The binder covered a surface of a Bacteroidota RimI-like enzyme (ribosomal protein S18 acetylase) that ran from a short helix, across several strands, to a loop rich in proline and aromatic residues.

Target sequence: MDIRKATPADLPQIKILYSLLFEQLANYEPDYLQPALQDEAFLQQVVAAADNFVAFIYTIDGEAKGFAIAKLEESPPYNCFVPLKCMYLMDIVVDQNMRGKGIGKALIDRIKQWAKEQEADYLELSVLAKNTLAEALYLREGFETFSKSMRMKIK

Starting minibinder sequence: MSEELKKWLAREGQSFRNHPKLLKLFLDFKEELEEIDKIEDEEKKDRDMKRAHIQYEIEKRQNMGPAQ

Backbone model:
Amino acid sequence: MDIRKATPADLPQIKILYSLLFEQLANYEPDYLQPALQDEAFLQQVVAAADNFVAFIYTIDGEAKGFAIAKLEESPPYNCFVPLKCMYLMDIVVDQNMRGKGIGKALIDRIKQWAKEQEADYLELSVLAKNTLAEALYLREGFETFSKSMRMKIK
Amino acid sequence: MSEELKKWLAREGQSFRNHPKLLKLFLDFKEELEEIDKIEDEEKKDRDMKRAHIQYEIEKRQNMGPAQ
């Protein structure tokens, strides 16, 4: 088991895992989401750790089994925002054949450790309502629901 | 608009320059702020600035995920 920061050499495997993420999301919300590929320039930016991005990769024998991407952000400098630092967990994916083995928790723990090192005030994410297993994991890990996004079909 | 806000906007654009959906959202937001900044009524300007910032943050989060 090996969790480390991703590097540019990891991009081919990260691209594969990212396409899996988009497929998983589309399976939860097929009316609104569809399979896709993440932009390579964006992934290059992230694995270079530019602009307060960070990526962690979970490997077993050199094979990527999951990754997580986060970004450190500061509140906009406008008076309606408390000035805080947020570690935003943008994406997390675990190879579907490796679920139930604690990989998701391990990636979250590494992001929590990174957030502490970066002196973030809080850690934030978004999860699809139908993804009840992921939501349960996040609740166990100390996250609380603080907002809901809702939609109504017209057609 | 303050120099601090201008610097924040520059960093935001730099952060998402390679993410087409977030970049479009950001550029639309920035254009809206530039128009709001022209408003002479200071009370209306302040109200509209708060609304635009809050709406941008909401829409940004809708496009920065979701996780697993």

The 68-residue binder met this surface mainly through helices 1 and 3, the loop after helix 1, and its C-terminal tail. All structures and binding changes were computed, and none was checked by experiment. Each variant was made from and compared with the current lead, initially the starting design.

The p.Trp8Asp edit replaced a helix 1 tryptophan that lay against target Pro76 and Pro77 and hydrogen-bonded to the Glu74 backbone. The variant showed greatly reduced predicted binding and was dropped. It could not be placed reliably on the target, probably because a small, charged aspartate reproduced neither the indole's broad face nor its hydrogen-bond donor.

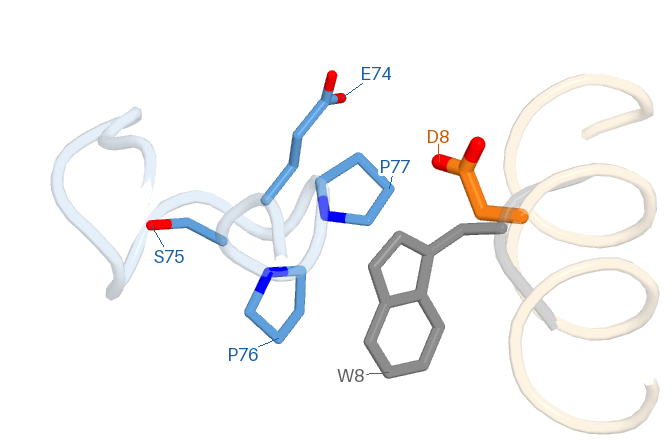
The p.Trp8Asp variant is overlaid on the earlier pose, with the old side chain gray, the new one orange, and target Glu74 through Pro77 blue. The close-ups each come from a single predicted structure, whose polar contacts are dashed; the text follows the consensus of the predictions, so the two can differ.

In helix 3, p.Lys60Val changed a lysine that formed a salt bridge with target Glu73. Predicted binding went down, and the lysine was kept. Valine found no lasting partner, and several contacts shifted elsewhere. Loss of the charge pair was the simplest explanation.

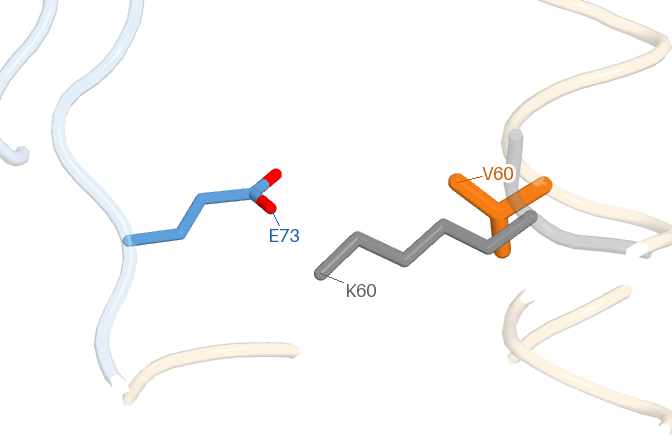
The p.Lys60Val edit is shown with target Glu73.

The p.Ser15Lys edit altered a helix 1 serine that hydrogen-bonded to target Lys71 and, through its backbone, to Gln45. Upon this edit, the complex was predicted to form far less readily, so the serine stayed. No dependable binding arrangement emerged. A long, positive side chain may have crowded the site and repelled Lys71.

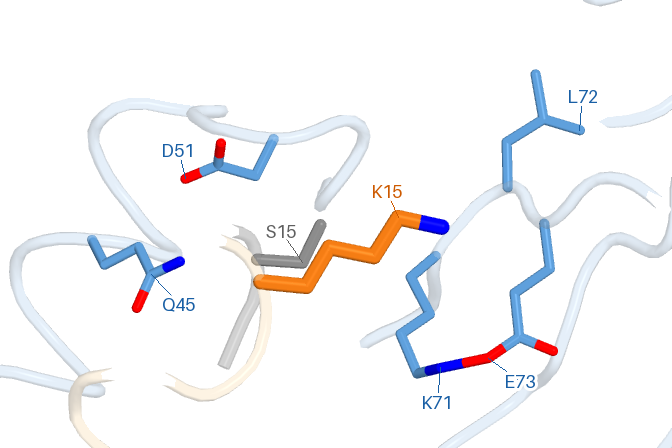
The p.Ser15Lys edit is shown with target Gln45, Asp51, Lys71 and Glu73.

In the tail, p.Met64Phe replaced a methionine resting on target Tyr88 and Met90. The variant showed reduced predicted binding and was set aside. Phenylalanine touched the same residues, but binder Glu57 lost contact with target Phe81 and approached the like-charged Glu73. The rigid ring may have displaced nearby parts of the interface.

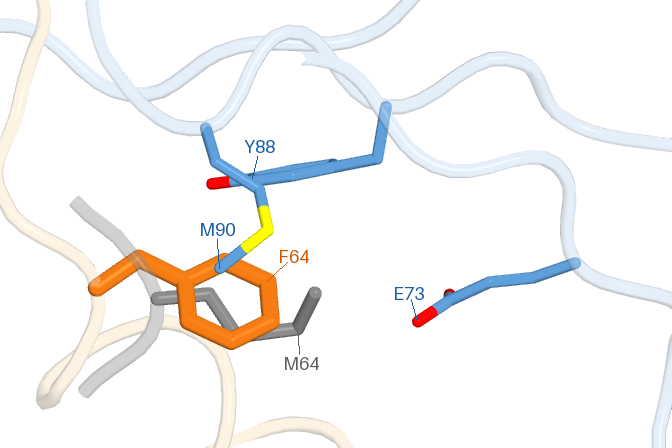
The p.Met64Phe edit is shown with target Glu73, Tyr88 and Met90.

The p.Lys50Gln edit changed a helix 3 lysine that lay against target Tyr78 and Cys80. Predicted binding went up, and this variant became the current lead. Glutamine preserved that packing and added a hydrogen bond to target Asn79, suggesting that a neutral amide suited the polar edge of this loop.

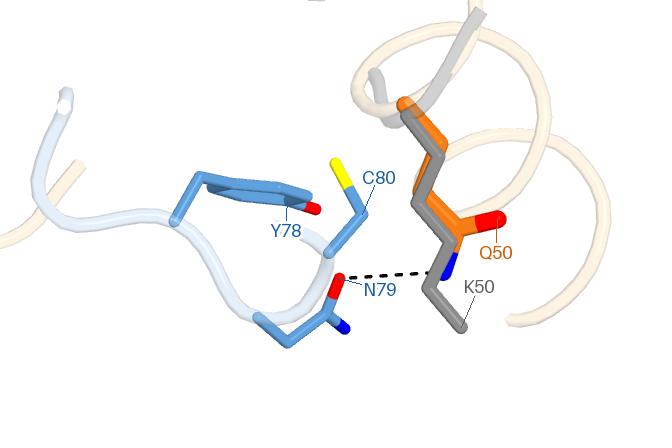
The p.Lys50Gln edit is shown with target Tyr78, Asn79 and Cys80.

The p.Pro66Phe edit replaced a tail proline that contacted target Leu25, Ser126, Val127 and Leu128. The modelled complex formed about as readily as before, and the edit was not adopted. Phenylalanine kept those contacts and gained a backbone-to-backbone hydrogen bond with target Met90, while binder Ala67 reached target Leu125 and Tyr138. Binder Gln50 lost its bond to Asn79, possibly offsetting these gains.

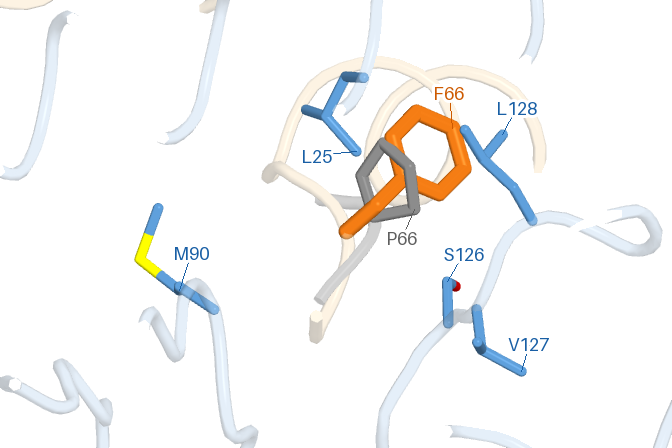
The p.Pro66Phe edit is shown with target Leu25, Met90 and Ser126 through Leu128.

In the loop after helix 1, p.Arg17Val changed an arginine that formed a salt bridge with target Asp51. The variant showed reduced computed binding and was discarded. Valine only grazed target Gln45. A new backbone hydrogen bond from binder Gln14 to that residue apparently did not make up for the missing charge pair.

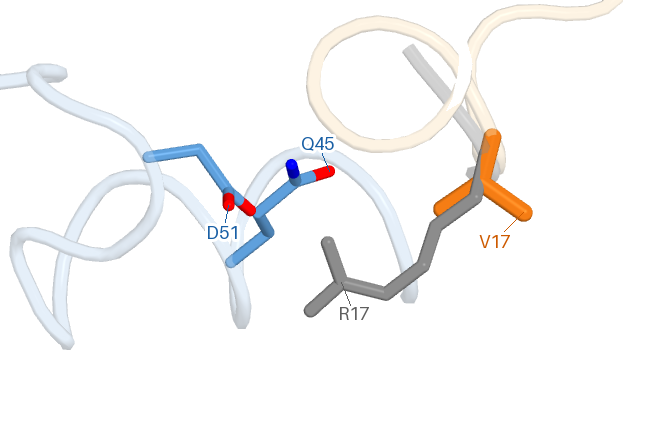
The p.Arg17Val edit is shown with target Gln45 and Asp51.

Near the start of helix 1, p.Glu4Ala replaced a glutamate that touched target Pro77. Predicted binding rose, and the edit joined p.Lys50Gln in the current lead. Alanine touched the same proline, so the contacts did not explain the gain. Its strong helical preference, or the removal of charge beside a nonpolar ring, may have contributed.

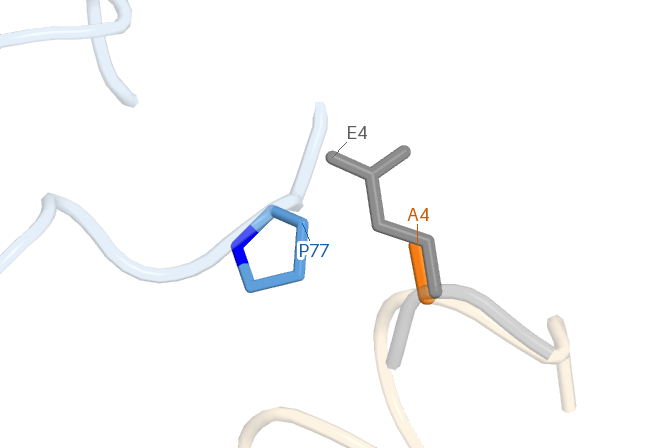
The p.Glu4Ala edit is shown with target Pro77.

The p.Gln50Lys edit restored lysine where glutamine had contacted target Tyr78 and Cys80 and hydrogen-bonded to Asn79. Upon this reversion, the complex was expected to form less readily, and glutamine was retained. Lysine maintained the packing, but neither it nor binder Asp46 bonded to Asn79, supporting a role for hydrogen bonds to that residue.

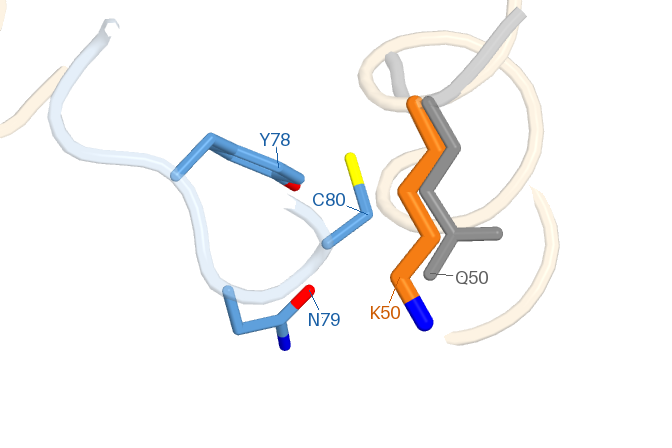
The p.Gln50Lys edit is shown with target Tyr78, Asn79 and Cys80.

The p.Arg17Thr edit put a small polar residue in place of the arginine paired with target Asp51. The variant showed sharply reduced predicted binding and was not kept. Threonine made no persistent target contact, binder Phe16 parted from target Phe53, and binder Asp46 lost its bond to Asn79. Like valine, threonine presumably lacked the reach and charge to engage Asp51.

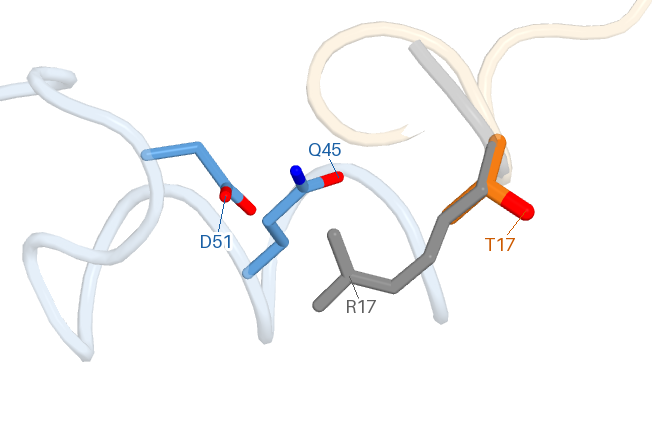
The p.Arg17Thr edit is shown with target Gln45 and Asp51.

In helix 3, p.Ile54Ala shortened an isoleucine that rested against target Cys80. Predicted binding fell steeply, leaving the current lead in place. Alanine had no stable contact with the target, and binder Asp46 and Gln50 lost their hydrogen bonds to the target's Tyr78–Asn79 segment. Although some contacts appeared elsewhere, the isoleucine's bulk seemed to help seat helix 3 against this loop.

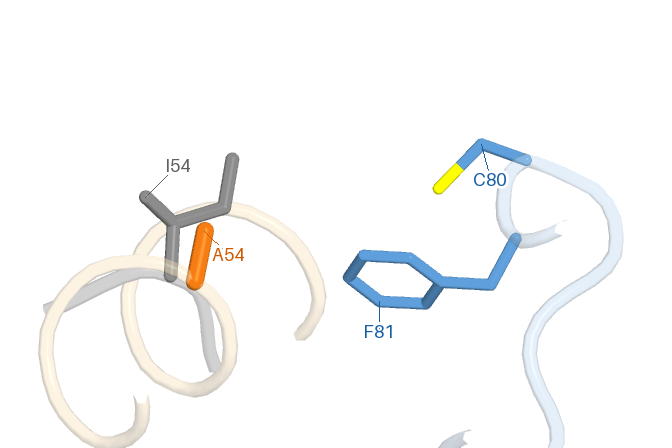
The p.Ile54Ala edit is shown with target Cys80 and Phe81.

The p.Met64Tyr edit exchanged the tail methionine lying on target Tyr88 and Met90 for tyrosine. The modelled complex formed less readily, and methionine stayed. Tyrosine kept those contacts and also touched and hydrogen-bonded to target Glu73, but binder Glu57 again came close to that acidic residue. Both aromatic replacements thus brought the same potential repulsion, suggesting that flexible methionine fitted more easily.

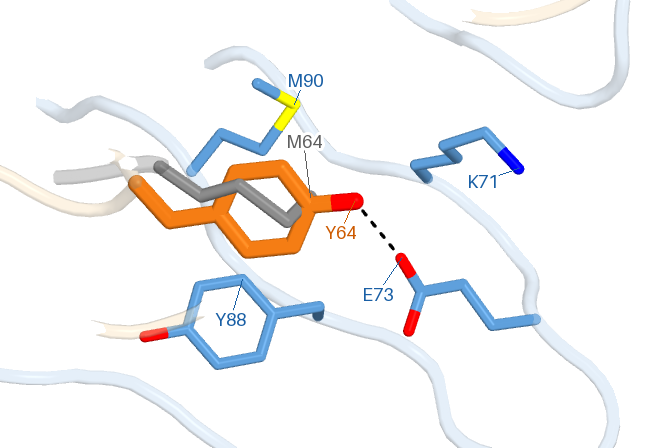
The p.Met64Tyr edit is shown with target Lys71, Glu73, Tyr88 and Met90.

Further along the tail, p.Ala67Trp replaced an alanine whose backbone hydrogen-bonded to that of target Ser126. The variant showed essentially unchanged predicted binding and was not carried forward. Tryptophan lay against target Leu25 and the backbone bond disappeared, so new nonpolar contact may have roughly balanced the loss.

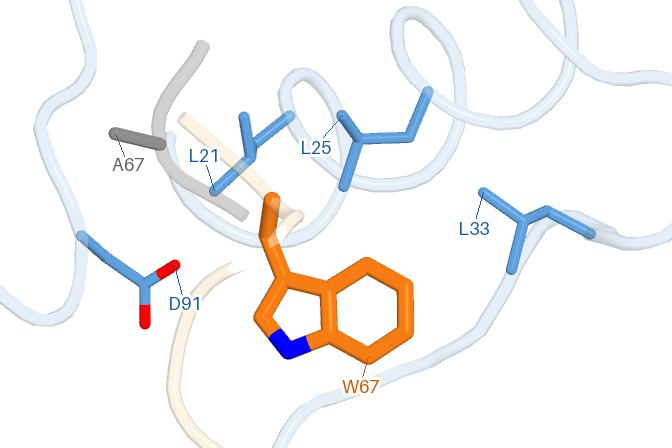
The p.Ala67Trp edit is shown with target Leu21, Leu25, Leu33 and Asp91, with the old binder overlaid on the new pose.

The p.Asn18Leu edit changed a loop asparagine that touched target Ala41 and Phe42 and hydrogen-bonded to Gln45. Computed binding dropped greatly, and asparagine was kept. Leucine retained only the Ala41 contact, binder Gln50 lost its hold on target Tyr78 and Asn79, and binder Glu12 and Glu57 approached target Glu73. The amide's hydrogen bond, which a leucine side chain cannot make, may have helped orient the whole binder.

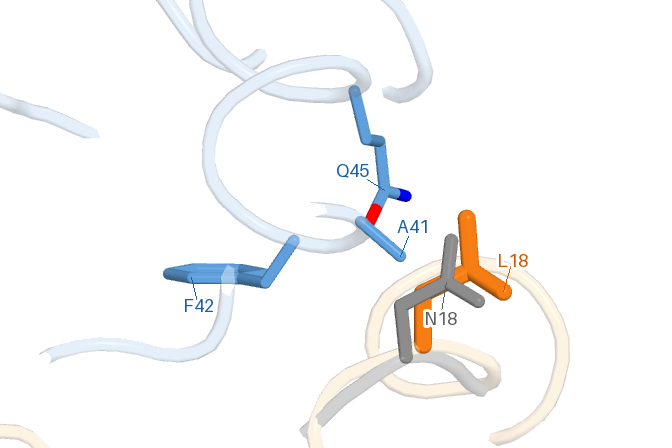
The p.Asn18Leu edit is shown with target Ala41, Phe42 and Gln45.

The p.Gln50Asp edit replaced the glutamine that lay against target Tyr78 and Cys80 and bonded to Asn79. Upon this edit, the complex was predicted to form less readily, and the current lead stood. Aspartate kept the packing, but the bonds from binder positions 46 and 50 to Asn79 were absent, as with lysine. Glutamine's length and neutral amide appeared to suit this site better than either charged residue.

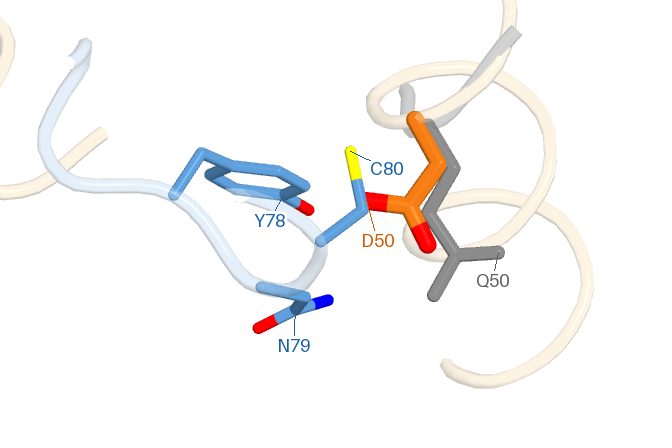
The p.Gln50Asp edit is shown with target Tyr78, Asn79 and Cys80.

In helix 3, p.His53Leu changed a histidine that contacted target Tyr78 and Phe81. The variant showed improved predicted binding and became the current lead. Leucine touched the same rings, and binder Ile54 now also reached Phe81. A nonpolar side chain probably matched this aromatic patch well enough to outweigh a new close approach of binder Glu12 to target Glu73.

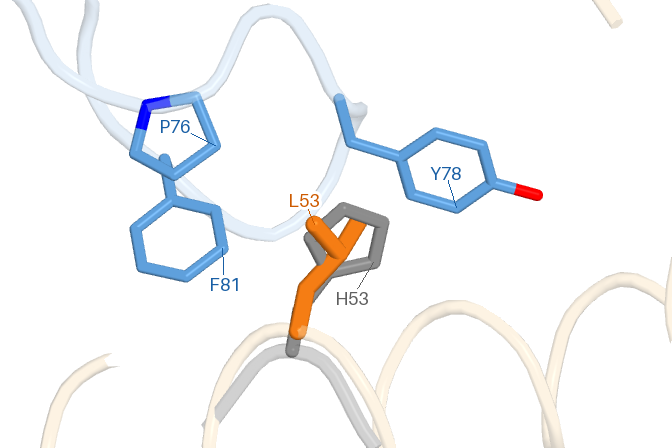
The p.His53Leu edit is shown with target Pro76, Tyr78 and Phe81.

The p.Gln68Lys edit altered the binder's terminal glutamine. In the current lead, its side chain touched target Leu21 and Val93 and hydrogen-bonded to Gln24 and the Val94 backbone, while its own backbone bonded to Tyr138 and the Ile92 backbone. Predicted binding stayed about level, and the edit was not taken up. Lysine merely rested against Ile92. The contacts did not explain why such losses were tolerated, although a mobile chain end might contribute little.

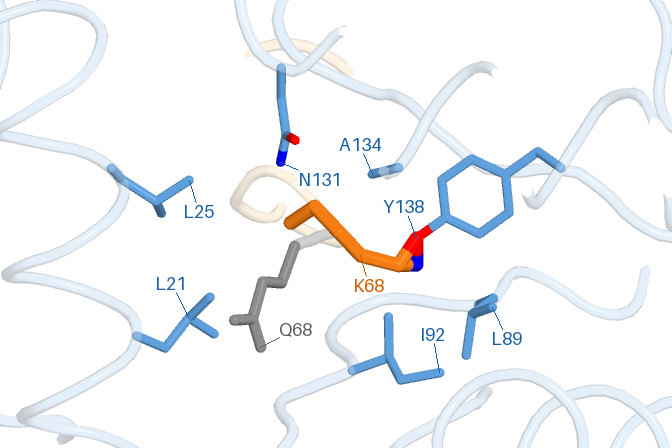
The p.Gln68Lys edit is shown with target Leu21, Leu25, Ile92 and Tyr138.

The best design overall was p.Glu4Ala + p.Lys50Gln + p.His53Leu. It was predicted to bind far better than the starting design, and its interface was modelled with confidence.

Final sequence: MSEALKKWLAREGQSFRNHPKLLKLFLDFKEELEEIDKIEDEEKKDRDMQRALIQYEIEKRQNMGPAQ

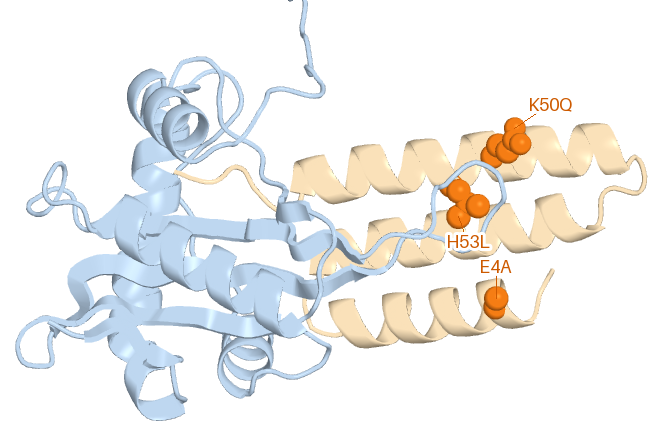
The final complex is shown with the target pale blue, the binder pale orange, and side chains that differ from the start as orange spheres.

Taken together, the predictions favored a binder that closely fitted the target loop from Pro76 to Phe81. On the binder, this meant a large aromatic Trp8 and a small Ala4 by the prolines, nonpolar Leu53 and Ile54 by the aromatic residues and cysteine, and a neutral amide at position 50 to reach target Asn79. Elsewhere they favored positive side chains at binder positions 17 and 60, opposite target Asp51 and Glu73, along with compact polar residues at 15 and 18 and a flexible methionine at 64. Binder positions 66 to 68 tolerated the replacements tried, without benefit. The predictions argued against shrinking the nonpolar anchors, removing salt bridges, trading the amide at 18 for a hydrocarbon, introducing charge at 8, 15 or 50, and placing an aromatic ring at 64.